Side-chain replacements in a minibinder against a bacterial deaminase-reductase domain protein

The target is a bifunctional deaminase-reductase C-terminal domain-containing protein from Bacteroidales.

Target sequence: MTAMAKVRLLAVLTMDGCPAETTGLSGRWLGSDQYGIGALKEAATCVLTEDTSLTLLSNRTEQTDDSLNYLIEATEKTAGIINGMIRMRLVDEIILYMVPVIAGNGSRLFQSSLPESEWTCTESKRWKDNIIRITYGRKTPRQPVVVFKK

Starting binder sequence: MSEEEAKAQIRIAEAFEALAKKTAKRFLENVAKATEKGKMSLKSATFQLLAAYDHYGEEEEMEELIQDLRDVGYDVDEVVERFERKRRRQ

Computed backbone of the complex, before any changes:
Amino acid sequence: MTAMAKVRLLAVLTMDGCPAETTGLSGRWLGSDQYGIGALKEAATCVLTEDTSLTLLSNRTEQTDDSLNYLIEATEKTAGIINGMIRMRLVDEIILYMVPVIAGNGSRLFQSSLPESEWTCTESKRWKDNIIRITYGRKTPRQPVVVFKK
Amino acid sequence: MSEEEAKAQIRIAEAFEALAKKTAKRFLENVAKATEKGKMSLKSATFQLLAAYDHYGEEEEMEELIQDLRDVGYDVDEVVERFERKRRRQ
Repeated sequence: MTAMAKVRLLAVLTMDGCPAETTGLSGRWLGSDQYGIGALKEAATCVLTEDTSLTLLSNRTEQTDDSLNYLIEATEKTAGIINGMIRMRLVDEIILYMVPVIAGNGSRLFQSSLPESEWTCTESKRWKDNIIRITYGRKTPRQPVVVFKK
Repeated sequence: MSEEEAKAQIRIAEAFEALAKKTAKRFLENVAKATEKGKMSLKSATFQLLAAYDHYGEEEEMEELIQDLRDVGYDVDEVVERFERKRRRQ
């Protein structure tokens, strides 16, 4: 089996899991190429938007072009579809930037209804100004074994 | 890229753009742009376009695309067979 297209989630979150764009401190860490965020967007084959059909996206398993990478950036507009993508196991990689801010009353990106899943850290970096990047790859999920016993 | 492949690329990108306008989906517009820039292989772009036509119920446009690609000399048969196998599983 050849490599298949990847779907990557780029999420810049506060310490309490809210998209950083919702804080008054966003300018300090956002909009700068010094952390590689702009490069990630430029490297994407195609950017996914809030109107993406999850049925169409599921077809990536039929594509053998290993240079394809789809990128979705976590924002208030895309948060809904991102949670749907995670439920359908359509996210292969999460590139998480953690800014050192607690938002408090912000809306969290990851919904509490998401199924439990385990991820593998494949890369991490901390900058001197306390932003941290962690890249997570999706692990084979631990599925509950339903044993029908009387 | 061959002359046949260049004609196929143009036809596929135009088809994505037309479908994007019909559906008002920005995702499809982004795929059209990626196809135009050569960032997506013709096999992948064709597969996605067939799947999109199926998803949006555009069977006549799908058949026209397949015939148009054959008419310009692009060998679309492998992609069509893979797509039909997927459709039967659903």

All structures here are computed, and each effect on binding is a prediction drawn from the modelled interface, not a measurement.

What happens when the starting binder takes K25E in a loop, F27L in helix 2 and K86R in helix 5?

Result: The trio is predicted to diminish binding sharply. Originally, K25 rests against target D51, F27 against target L48 and T52, and K86 hydrogen-bonds to target N59. The candidate has no dependable placement. Glutamate beside an aspartate may be repelled, and leucine offers less surface than phenylalanine, but the effects cannot be separated.

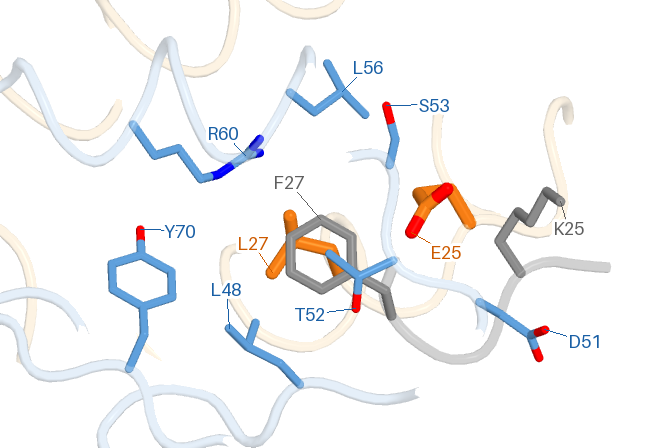
Binder F27L and K25E near target L48, D51 and T52, with old side chains gray, new ones orange and target residues blue. Only one of the repeated predictions is pictured each time, with dashes for its possible hydrogen bonds; the text follows the consensus of the predictions, so the two can differ.

What about H55E alone, in the binder's helix 3?

Result: A large boost to binding is predicted, and this becomes the running best. Histidine hydrogen-bonds to target S53 and leans on target L56. Glutamate keeps that bond but lies against target T55, while binder F27 gains contact with L56. A carboxylate may suit the serine hydroxyl better, and removing the ring may let F27 settle in.

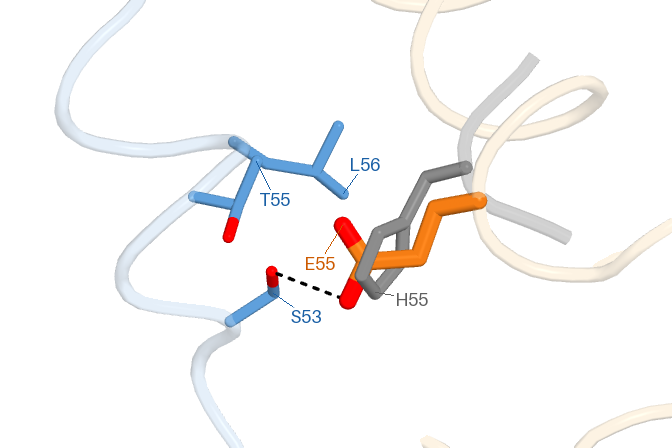
Binder H55E with target S53, T55 and L56.

How does the running best respond to R26E in helix 2, with S44E and A51L in helix 3?

Result: Together they are predicted to diminish binding greatly. Beforehand, R26 forms a salt bridge with target E50, S44 hydrogen-bonds to target D66, and A51 only grazes target L56 and N59. No reliable arrangement emerges afterward. Each new glutamate would face an acidic residue and leucine may crowd its site, so there are several suspects.

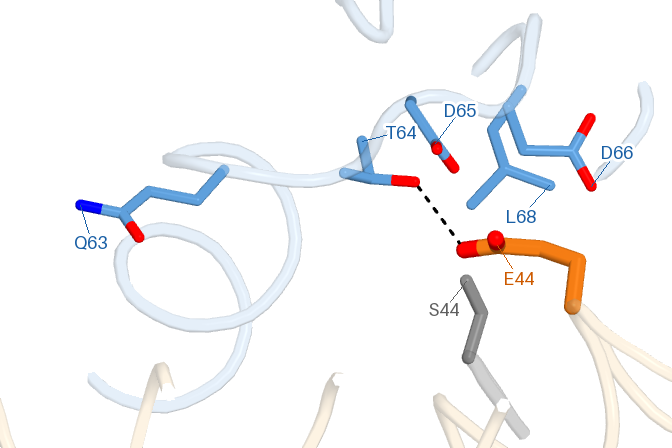
Binder S44E with target Q63, D65 and D66.

Suppose the binder takes M40V in a loop, with F47S and A51V in helix 3?

Result: Predicted binding diminishes steeply. V40 still touches target L68, and V51 now sits against target L56 and N59. Serine trades the packing of F47 on target N59 and E62 for hydrogen bonds to N59 and Q63, and binder A34 loses target T45. Polar bonds may be poor compensation for a broad ring, though F47S is not tested alone.

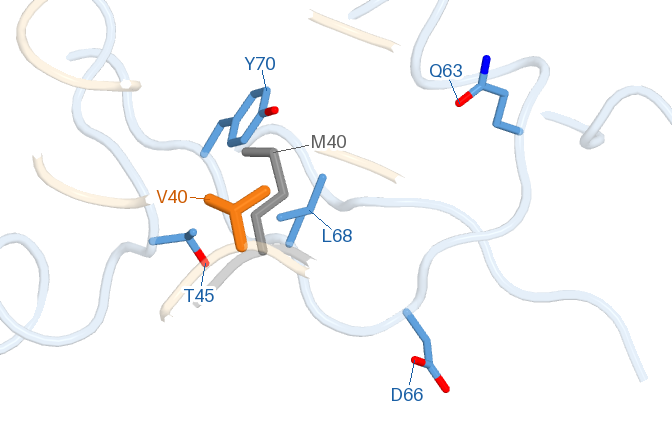
Binder M40V with target T45, D66 and L68.

What do V31I and A34S in helix 2 do alongside A52L in helix 3?

Result: This set is expected to diminish binding heavily. In the running best, V31 brushes target C46, A34 meets target T45 and A52 meets target L56. The candidate cannot be placed with confidence. Since alanine already reaches L56, leucine might not fit, but the other replacements could contribute.

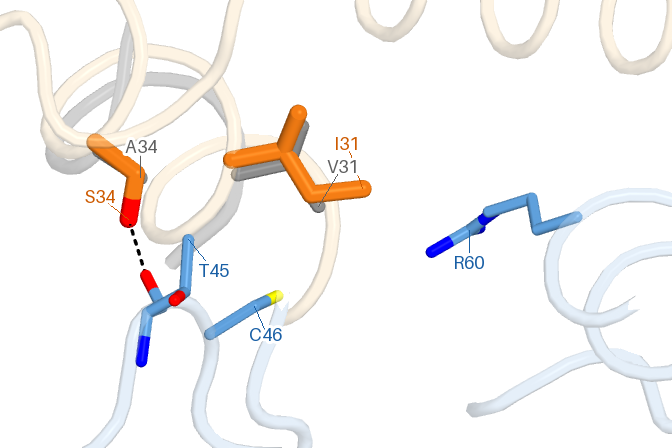
Binder A34S and V31I with target T45 and C46.

And if A34S comes with V31M in helix 2 and A6E in helix 1?

Result: The combination is predicted to boost binding, and it becomes the running best. M31 packs against target C46, which valine hardly reached, and S34 turns simple contact with target T45 into a hydrogen bond to its backbone. Position 6 has no lasting target contact before or after. Elsewhere, binder M40, K43 and Q48 gain contacts with target T45, D65 and Q63, respectively. The helix 2 changes plausibly help, but neither is isolated.

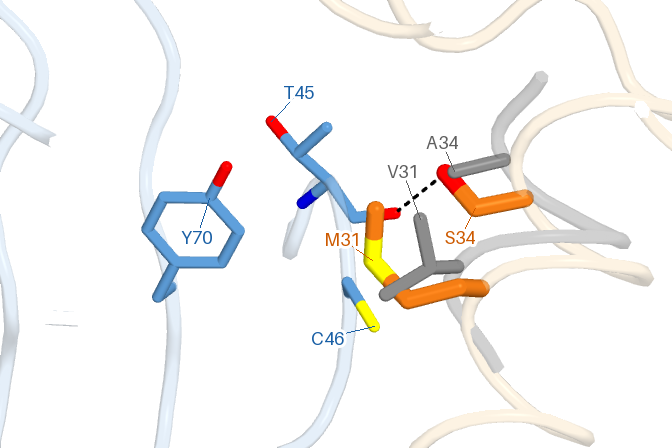
Binder A34S and V31M with target T45, C46 and Y70.

What does M31F do at that same helix 2 site?

Result: Binding is predicted to diminish drastically. Methionine lies against target C46, whereas phenylalanine leaves the binder without a trustworthy position. The site probably accommodates a slim, flexible chain more easily than a rigid ring.

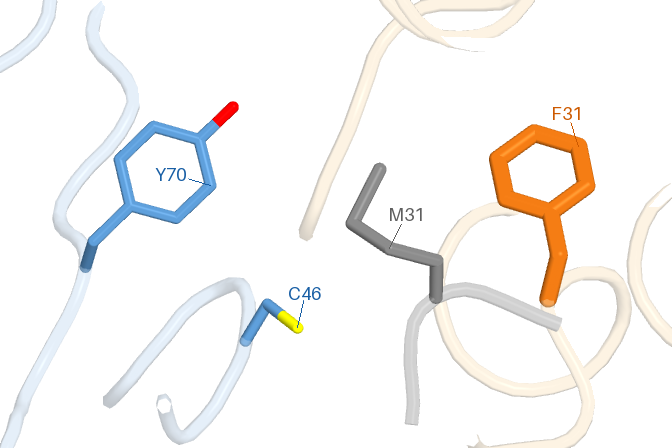
Binder M31F, overlaid on the earlier pose, with target C46 and Y70.

What follows from R26W in helix 2, plus S44G and E55R in helix 3?

Result: The prediction is greatly diminished binding. These replacements remove the side chains that pair with target E50, D66 and S53, respectively, and the model finds no convincing complex. Glycine may also loosen the helix, and arginine reverses the charge at position 55. No single cause can be assigned.

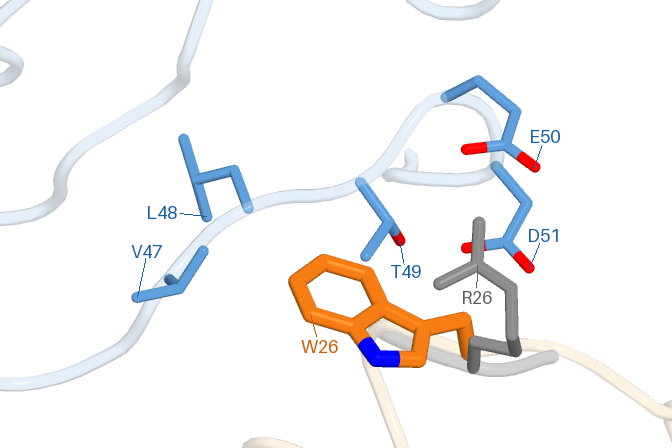
Binder R26W, overlaid on the earlier pose, with target T49, E50 and D51.

How does S34V, in helix 2, fare?

Result: It is predicted to diminish binding by a wide margin. Valine packs against target T45 and C46 but cannot make serine's hydrogen bond to the T45 backbone. Binder K39 also loses its hold on target E42, A44 and T45. Despite new packing by binder M40 and A52, the branched side chain seems to disturb a region that suits something small.

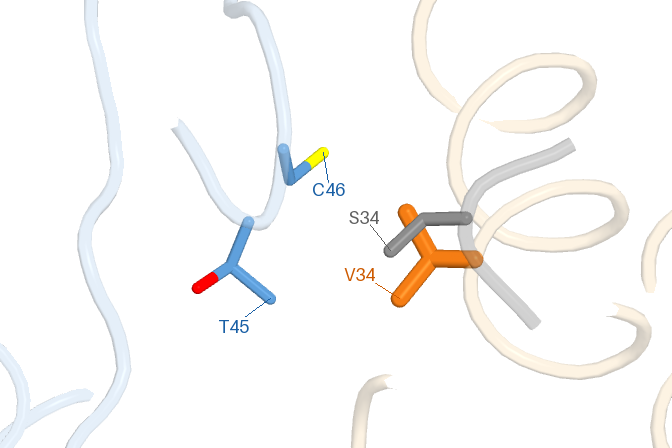
Binder S34V with target T45 and C46.

What does R26E in helix 2 do by itself?

Result: Predicted binding is essentially unchanged, so the running best stays. The salt bridge to target E50 disappears, but packing on target T49 and the backbone hydrogen bond to target D51 survive. The bridge appears dispensable, which suggests that S44E or A51L mattered more in the earlier combination.

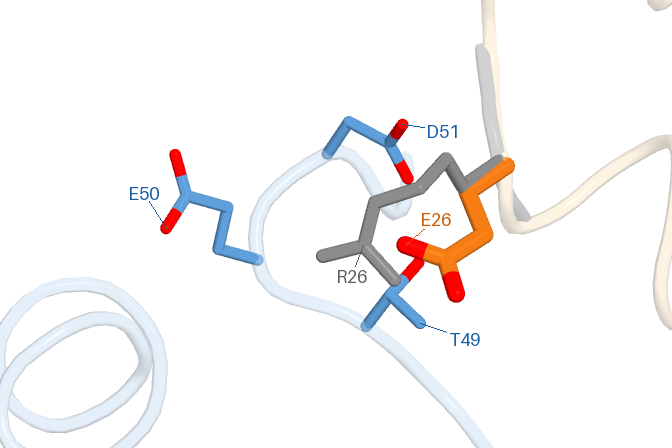
Binder R26E with target T49, E50 and D51.

What about S44M, in helix 3?

Result: This replacement is predicted to diminish binding. Serine's hydrogen bond to target D66 gives way to methionine packing on target Q63, and binder Q48 loses its contacts with Q63. A small hydroxyl probably serves this polar patch better than a long nonpolar chain.

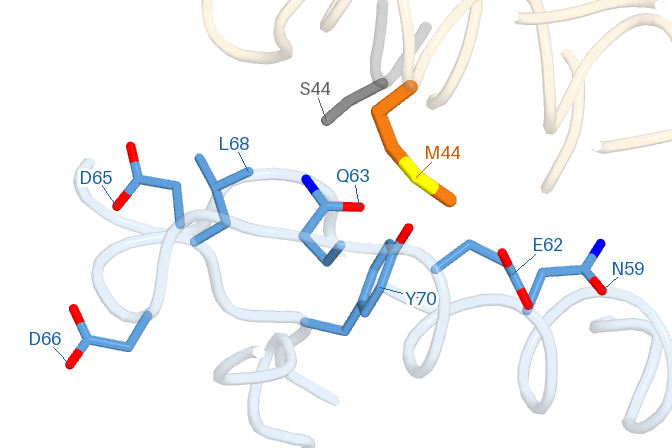
Binder S44M with target Q63, D65 and D66.

Does E3K, in helix 1, make a difference?

Result: The prediction leaves binding about level, and the replacement is not kept. Neither side chain holds a target contact, which fits the indifference to charge reversal. Binder F27 picks up target C46 without evident benefit.

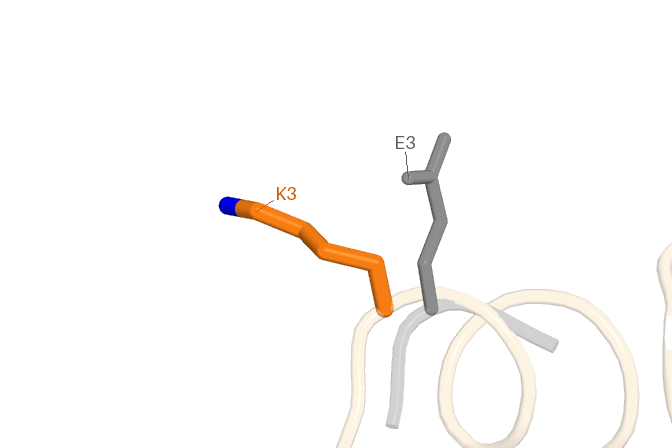
Binder E3K, with no target residue close enough to draw.

What if K39I in a loop joins K43M and Q48L in helix 3?

Result: These are predicted to diminish binding severely. I39 still touches target T45 but loses lysine's hydrogen bonds to the backbone of target E42 and A44. M43 lets go of target D65, and L48 merely skims target L56 and Y70, without glutamine's bonds to Q63 and Y70. The binder shifts, separating its S41 from target D66 and its F27 from target L48. Removing so much polar anchoring at once may explain the movement.

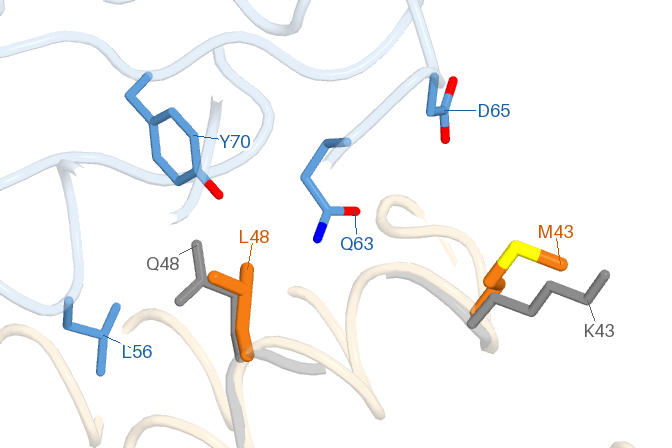
Binder Q48L and K43M with target L56, Q63, D65 and Y70.

What comes of S41K, in the loop before helix 3?

Result: Predicted binding is strongly diminished. S41 hydrogen-bonds to target D66 through both backbone and side chain, and with lysine no credible binding position is found. Opposite charge is apparently not enough, perhaps because this contact depends on a short hydroxyl in the right place.

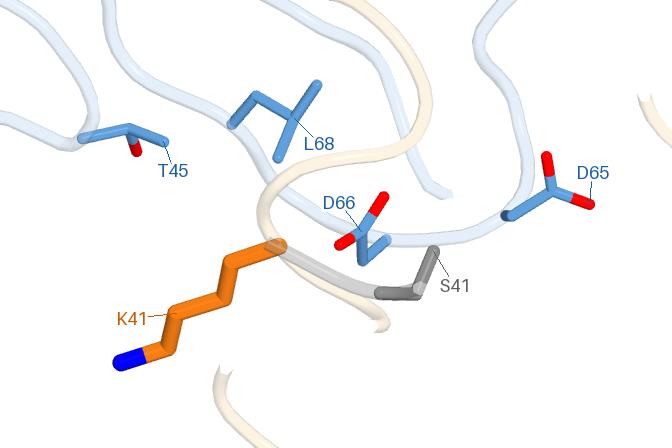
Binder S41K, overlaid on the earlier pose, with target D65 and D66.

How does Q48M, in helix 3, compare?

Result: It is predicted to boost binding and is carried forward as the running best. Glutamine's hydrogen bonds to target Q63 and Y70 go, while methionine packs on target L56 and N59. Binder F27, S44 and A51 gain packing on target C46, Q63 and N59, respectively. A flexible nonpolar chain seems to fill this space better than an amide.

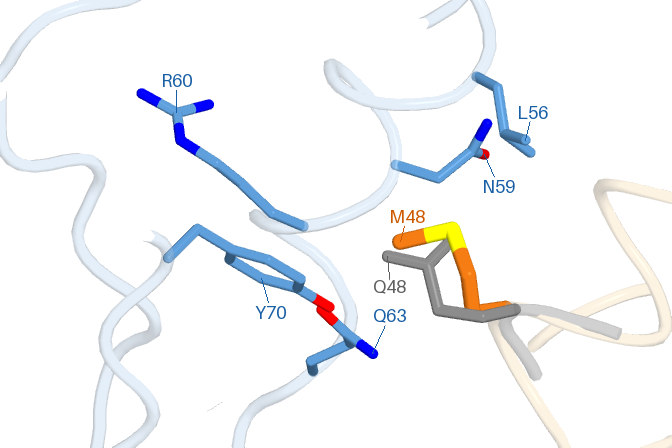
Binder Q48M with target L56, N59, Q63 and Y70.

What happens with S41A, in the loop before helix 3?

Result: A large drop in binding is predicted. Alanine lacks the hydroxyl that bonds to target D66, and the binder's placement becomes uncertain. Since a small side chain fares poorly just as lysine does, the hydroxyl itself is probably what counts.

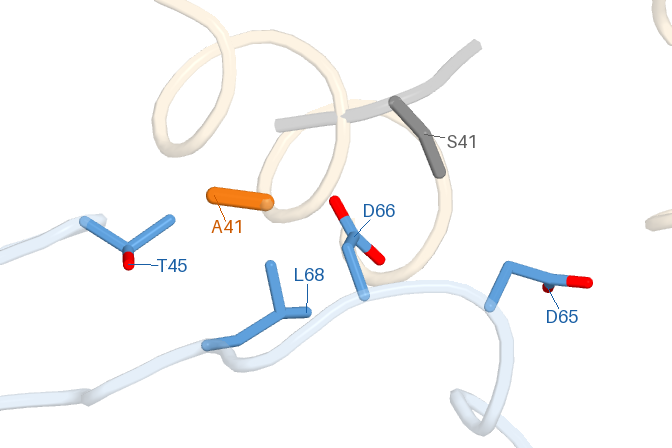
Binder S41A, overlaid on the earlier pose, with target D65 and D66.

What do M40L in a loop and F47H and M48L in helix 3 do together?

Result: They are predicted to diminish binding substantially. L40 keeps contact with target T45, but H47 leaves target N59 and E62 for Q63, and L48 only brushes target L56, L68 and Y70. Binder S44 and A51 also lose their contacts with target Q63 and N59. Helix 3 appears less well seated, though no one replacement can be blamed.

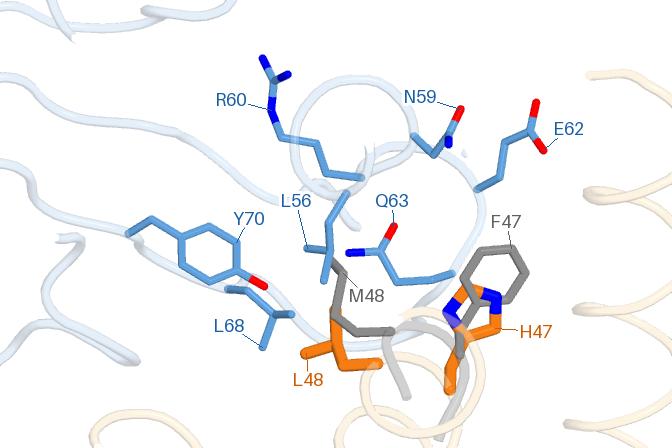
Binder M48L and F47H with target L56, N59, E62 and Q63.

The best design overall is the Q48M candidate, which also carries A6E, V31M, A34S and H55E. It is predicted to bind far better than the starting design, with a confidently modelled interface.

Final binder sequence: MSEEEEKAQIRIAEAFEALAKKTAKRFLENMAKSTEKGKMSLKSATFMLLAAYDEYGEEEEMEELIQDLRDVGYDVDEVVERFERKRRRQ

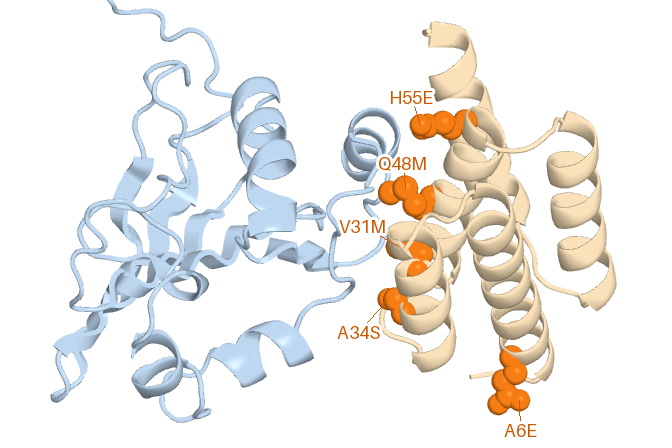
The whole final complex, with the target pale blue, the binder pale orange and side chains that differ from the start as orange spheres.

For this target, the predictions favor precise polar anchors around flexible nonpolar packing. The clearest anchors are binder S41 and S44 at target D66, E55 at target S53, and S34 at the target T45 backbone. Methionine suits binder position 31, against target C46, and position 48, against target L56 and N59. Binder F27, K39 and F47 also carry the modelled interface and look worth keeping, although they are only changed in combinations. Positions 3 and 26 tolerate charge reversal. The predictions argue against a ring at 31, valine at 34, a long nonpolar chain at 44 and, above all, losing the hydroxyl at 41.